User: The target is a DNA-binding protein from Acidobacteriota.

Target sequence: MNPAADWLKQAERDLAAASDSAANGHHEWAAFQAQQCAEKAVKALVQALHGTVLGHAITEILRGLPTSVPVPATLFDNAYELDKVYVMGCYRNEFASGWPADYFTEKTSRELFAHAKQVLEFCRSQIP

Starting minibinder: QSRVRTKIFEFKTEEDQLAFAKELLAELQRLYDSGDGSEDQVEEAQLIRFKENGIWKLRVWVIN

Folding the sequences together gives this model.
Amino acid sequence: MNPAADWLKQAERDLAAASDSAANGHHEWAAFQAQQCAEKAVKALVQALHGTVLGHAITEILRGLPTSVPVPATLFDNAYELDKVYVMGCYRNEFASGWPADYFTEKTSRELFAHAKQVLEFCRSQIP
Amino acid sequence: QSRVRTKIFEFKTEEDQLAFAKELLAELQRLYDSGDGSEDQVEEAQLIRFKENGIWKLRVWVIN
Repeated sequence: MNPAADWLKQAERDLAAASDSAANGHHEWAAFQAQQCAEKAVKALVQALHGTVLGHAITEILRGLPTSVPVPATLFDNAYELDKVYVMGCYRNEFASGWPADYFTEKTSRELFAHAKQVLEFCRSQIP
Repeated sequence: QSRVRTKIFEFKTEEDQLAFAKELLAELQRLYDSGDGSEDQVEEAQLIRFKENGIWKLRVWVIN
């Protein structure tokens, strides 16, 4: 069993789901699926490095990586945008009515998809 | 205010590295789960095991 490969497979499925959700106008779901893709991708990388993560913040997972991992500076920008989606999801159930579905637009979901794809491709490139 | 700490521990054997990593992870998990906002609370943690120049090492990265 290869836990890193399992995480990567799940990440790829989440990205495909994000594309499907966006195509159907479900931009809230596309945003969350994009964030899940990236979170699983960075956890796959940590697993490939024989590590374990406590937490969900993609930016912090990347910041914690050994300096031998050549994380591009721009990847932190991608991760930052995706982290906002996770934070929003954590507080969703605390709103009396939830937050409106139109908070996420087609433009937003497309941008988050691209961010998640960049994170996934980087992590894949670092995992043998 | 969050603080970032990084430390590398060294071990003569992989067995000692694994045992220490397991105990440390359990303690970090406890501090992460407490959620009390104290200086001891863990917000994020990462442990990575590796071997360098014949020495077993554990890199520990923590945000309090």

All structures and binding outcomes here are computed predictions, not measurements.

What does A45E + R59I do?

Reply: It is predicted to be severely deleterious. In the parent, binder Ala45 lies against target Leu54 and pairs with its backbone, while binder Arg59 hydrogen-bonds to the backbone of target Gly64 and touches Pro66. The variant cannot be placed reliably. A charge beside hydrophobic Leu54 may be unfavorable, but the changes are not tested separately.

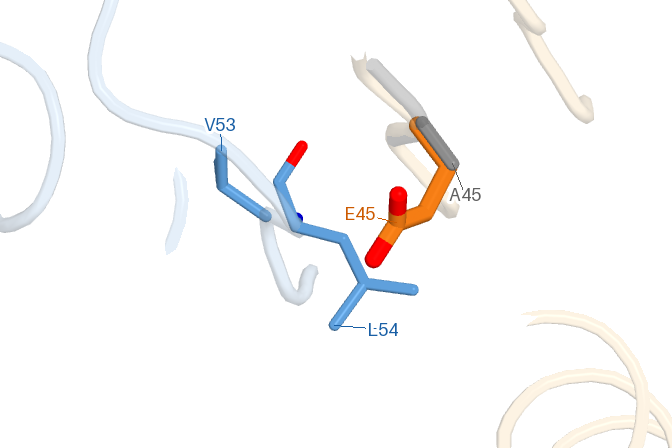
A45E is overlaid on the parent's pose near target Val53 and Leu54, with the old side chain gray, the new one orange and target residues blue. Dashes in these pictures mark polar contacts in a single prediction; the text follows the consensus of the predictions, so the two can differ.

User: What about L28I + A45L + I48M + R49M?

Reply: This variant is expected to be a much weaker binder, with no dependable binding geometry. Binder Leu28 only grazes target Leu54, but the other changes fall on the second strand, which pairs with the target. There, besides Ala45, Ile48 meets target Leu49, Gly51 and Pro66, and binder Arg49 bonds backbone to backbone with target His50. Reshaping so much of this strand may spoil its fit.

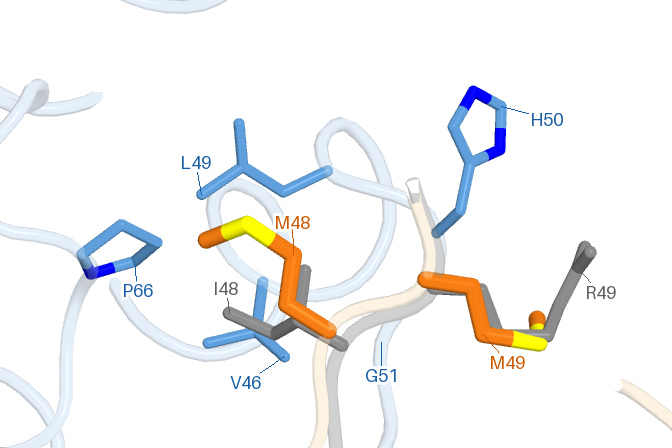
I48M + R49M is overlaid on the parent's pose beside target Val46, Leu49, His50, Gly51 and Pro66.

User: And L28Y + F50Y?

Reply: The pair is predicted to be beneficial and becomes the parent. In the binder's helix, Tyr28 brushes target Leu54 as leucine did, and binder position 50 has no consistent target contact with either ring. The contacts do not explain the gain.

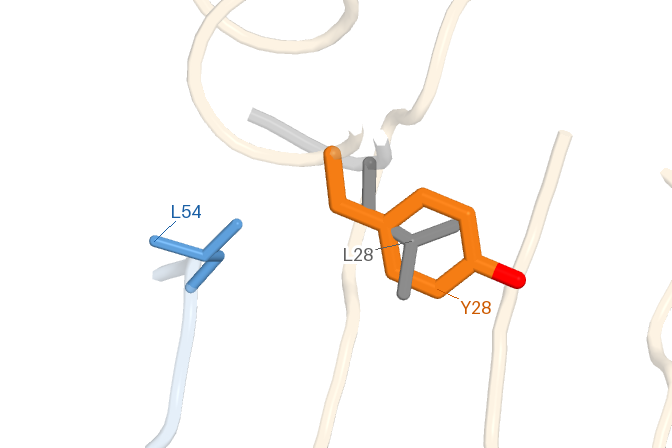
L28Y is shown beside target Leu54.

User: How does L25Y + R59Y fare?

Reply: It is expected to hurt badly. The parent's helix rests Leu25 on target Thr52 and Leu54, and its Arg59 bonds to the backbone of target Gly64. The variant has no trustworthy placement. Tyrosine could crowd the first site or fail to replace arginine's bonding at the second.

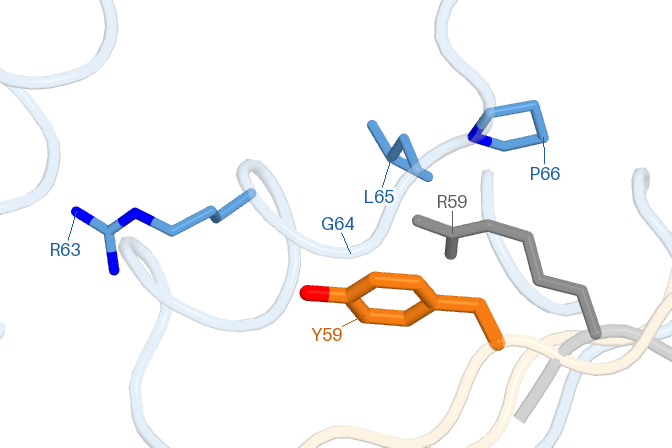
R59Y appears with target Arg63, Gly64, Leu65 and Pro66.

User: What happens with W61L?

Reply: It is predicted to bind worse, so the parent stays. On the binder's third strand, leucine covers target Arg63 and Gly64 as tryptophan did. Nearby, binder Ile48 gains target Leu65, while binder Gln46 loses target Val46. The cost may come from how the neighbors settle around a smaller side chain.

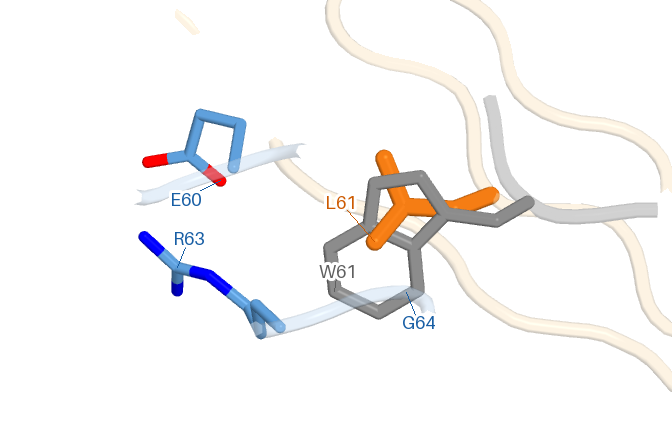
W61L is shown with target Glu60, Arg63 and Gly64.

User: And Q46V?

Reply: This change is expected to help and is carried forward. Binder Val46 keeps glutamine's contacts with target Val46 and Gly64 but gives up a hydrogen bond to the backbone of target Ile61. Target Leu65 now touches binder Ile48 and forms a backbone hydrogen bond with binder Arg59, although binder Gln29 slips from target Leu54. A compact nonpolar side chain probably suits this largely hydrophobic patch.

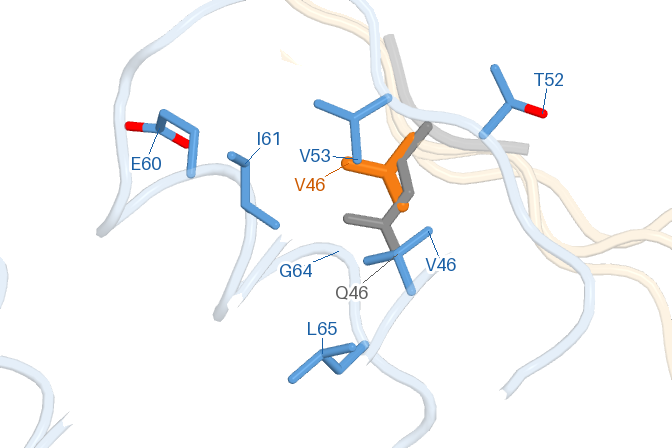
Q46V sits among target residues including Val46, Ile61, Gly64 and Leu65.

User: What does E44R do?

Reply: It is predicted to be highly damaging. Binder Glu44, on the second strand, lies against target Gly55 and Ala57 and hydrogen-bonds to the backbone of His56. With arginine, no reliable complex emerges. Its long, positively charged side chain may fit poorly against that loop.

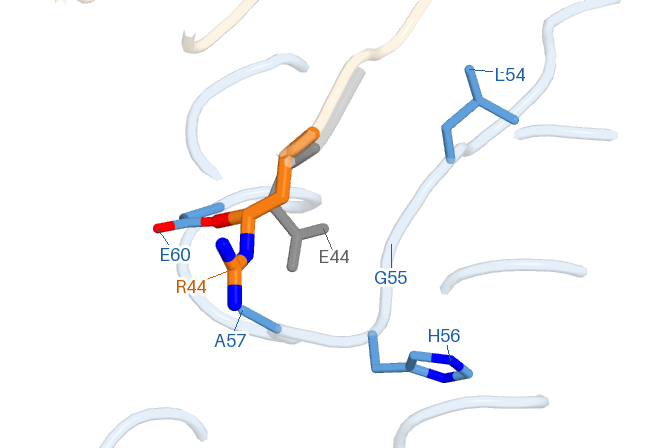
E44R is drawn with target Leu54, Gly55, His56, Ala57 and Glu60.

User: How about E15A + Y28L + S34A + E43K?

Reply: The variant is expected to be a weaker binder and is dropped. Binder positions 15 and 34 make no lasting target contact. Before and after, position 28 only skims target Leu54, and position 43 skims target Leu54 and Gly55. These contacts leave the loss unexplained.

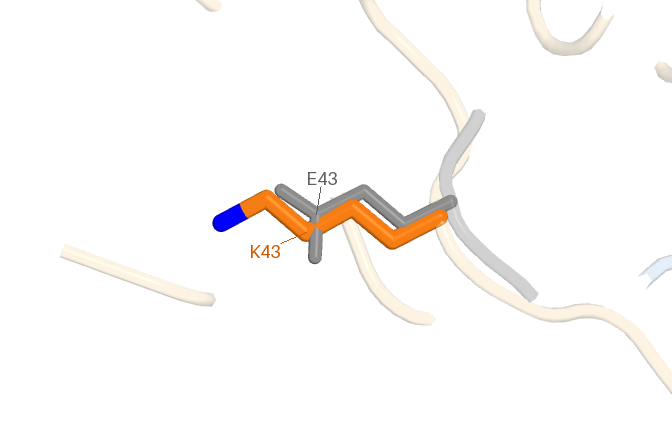
E43K is shown with no target residue close enough to draw.

User: And V4T?

Reply: It is predicted to be neutral, and the parent is unchanged. Neither side chain steadily reaches the target from this spot on the first strand. Binder Arg49 picks up a contact with target His50, without evident benefit.

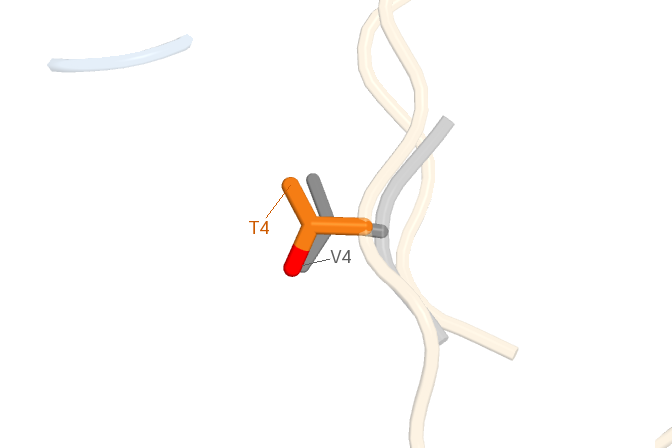
V4T appears with no target residue near enough to include.

User: What does W61L do on the current parent?

Reply: Here it is predicted to be advantageous, and it is kept. Leucine again lies against target Arg63 and Gly64, while binder Ile48 takes over from binder Val46 in touching target Val46. The same change is expected to hurt in the earlier parent, which differs only by having Gln46. This suggests that binder positions 46 and 61, on neighboring strands, fit the target together.

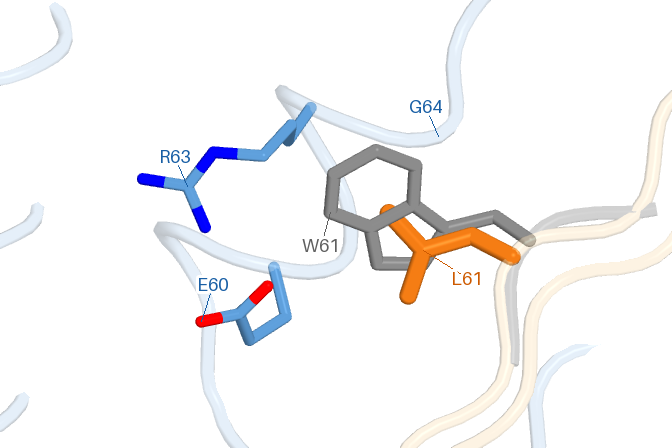
W61L is drawn beside target Glu60, Arg63 and Gly64.

User: What about E43D?

Reply: Predicted binding is about the same, so Glu43 stays. Either acid only grazes target Leu54 and Gly55. Neighboring binder Glu44 loses its contact and backbone hydrogen bond with target Ala57, which therefore seem dispensable here.

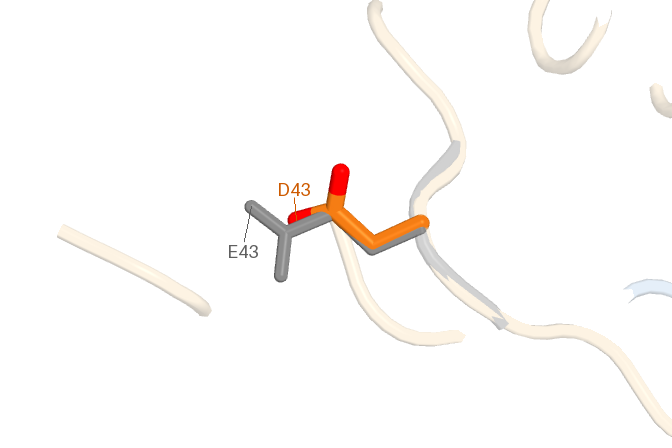
E43D is shown without target residues, as none is close enough.

User: How does E43Q + E44L + A45V + R59I fare?

Reply: The set is predicted to be tolerated, with no gain, and is not adopted. Binder Leu44 gives up glutamate's hydrogen bonds and leans on target Gly55, Glu60 and Ile61. Binder Val45 preserves the contact and backbone pairing with target Leu54, which binder Gln29 also regains. Binder Gln43 remains peripheral, and Ile59 merely brushes target Gly64, losing arginine's bonds to the backbone of Arg63, Gly64 and Leu65.

New nonpolar contacts may offset the lost bonds. Since R59I is tolerated here, suspicion for A45E + R59I shifts toward the glutamate, though the backgrounds differ.

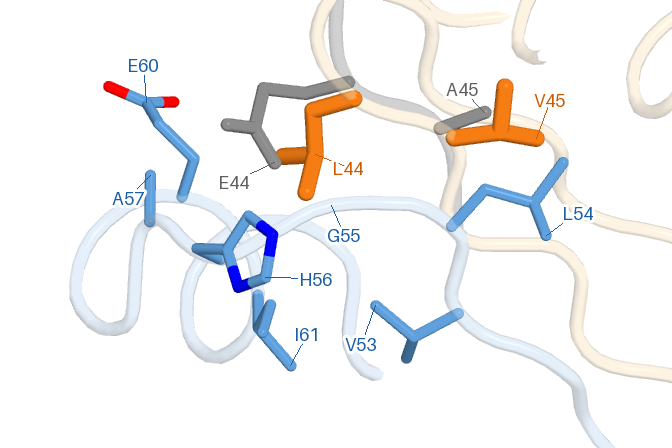
E44L + A45V is shown along target Val53 through Ala57, with Glu60 and Ile61.

User: And Y28L + Q29H + Y32W + L61M?

Reply: This variant is predicted to bind far worse. In the helix, Leu28 stays marginal, His29 settles against target Leu54, and Trp32 keeps tyrosine's contacts with target Leu54 and Gly55. Binder Met61 retains target Arg63 and Gly64 and, like binder Glu44, gains target Glu60.

However, binder Val46 loses target Ile61, binder Ile48 loses target Gly51, and binder Arg59 loses its bond to the backbone of target Arg63. The new side chains may nudge the central strands out of place, but no single change can be blamed.

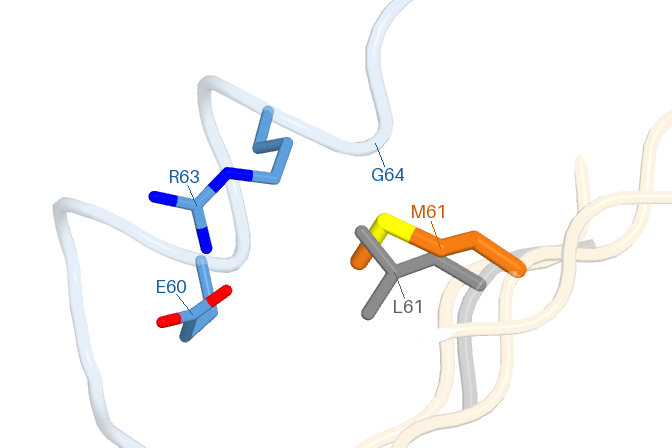
L61M appears with target Glu60, Arg63 and Gly64.

User: What does V4T + T6I + Y28L + I63V do?

Reply: It is expected to be a stronger binder and becomes the parent. The first strand now reaches a target helix, with Thr4 hydrogen-bonding to target Glu60 and Ile6 touching target Arg63. Binder Val63 keeps isoleucine's contact with Glu60, and binder Leu61 joins it. Binder Leu28 still only grazes target Leu54, and Ile48 loses target Gly51.

V4T alone is predicted to be neutral in an earlier parent, so its hydroxyl may need suitable neighbors to reach Glu60. The gain belongs to the set.

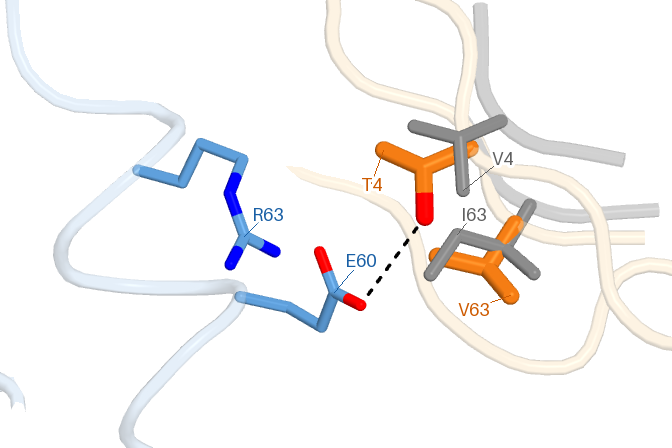
I63V + V4T is shown with target Glu60 and Arg63.

User: How about I48F?

Reply: It is predicted to be deleterious, and Ile48 stays. Phenylalanine keeps the contacts with target Val46, Leu49, Leu65 and Pro66 and adds Gly51 and Gly64. Yet binder Tyr50, Arg59 and Leu61 no longer rest against target Pro66, Leu65 and Glu60, respectively. The larger ring may prop its neighbors away from the surface.

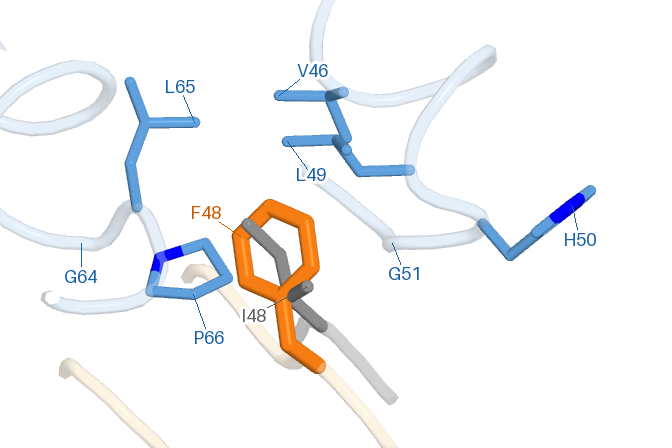
I48F sits among target residues including Val46, Leu49, Gly51, Gly64, Leu65 and Pro66.

User: And F9Y + L24K?

Reply: The pair is expected to help and is kept. Neither binder position 9, in the first strand, nor 24, in the helix, contacts the target consistently before or after. Both become more polar, but the contacts offer no explanation.

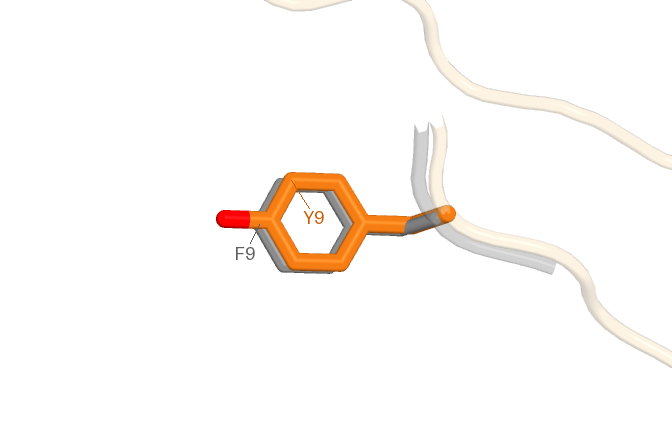
F9Y is shown with no target residue within drawing range.

User: Which design comes out best, and what does this target want from a binder?

Reply: The best carries V4T + T6I + F9Y + L24K + Q46V + F50Y + W61L + I63V. It is predicted to bind far better than the start, with a confidently modelled interface.

Final sequence: QSRTRIKIYEFKTEEDQLAFAKEKLAELQRLYDSGDGSEDQVEEAVLIRYKENGIWKLRVLVVN

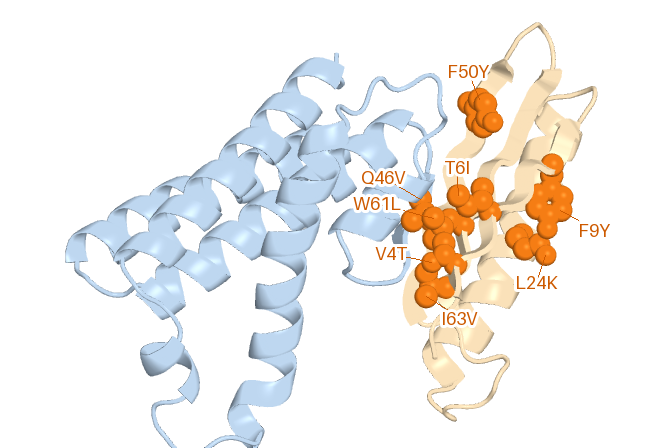
The whole final complex shows the target in pale blue, the binder in pale orange and side chains that differ from the start as orange spheres.

The predictions favor a binder strand whose positions 45, 47 and 49 pair with the backbone of target Leu54, Thr52 and His50. Along it, they favor a small nonpolar residue at 45, valine at 46 against target Ile61 and Gly64, and isoleucine at 48 against target Val46, Leu49, Leu65 and Pro66. Binder Leu25 and Tyr32 cover target Leu54 from the helix.

Binder Glu44 and Arg59 hydrogen-bond to the target backbone, though aliphatic replacements are tolerated in one combination. Around target Glu60, the favored set is binder Thr4, offering a hydroxyl, with nonpolar Leu61 and Val63. Leu61 is favored only once the binder has Val46.

The predictions argue against arginine at binder position 44 and phenylalanine at 48. Less certainly, because they appear only in combinations, they also disfavor glutamate or leucine at 45, tyrosine at 25 or 59, methionine at 48 or 49, and the grouping of His29, Trp32 and Met61.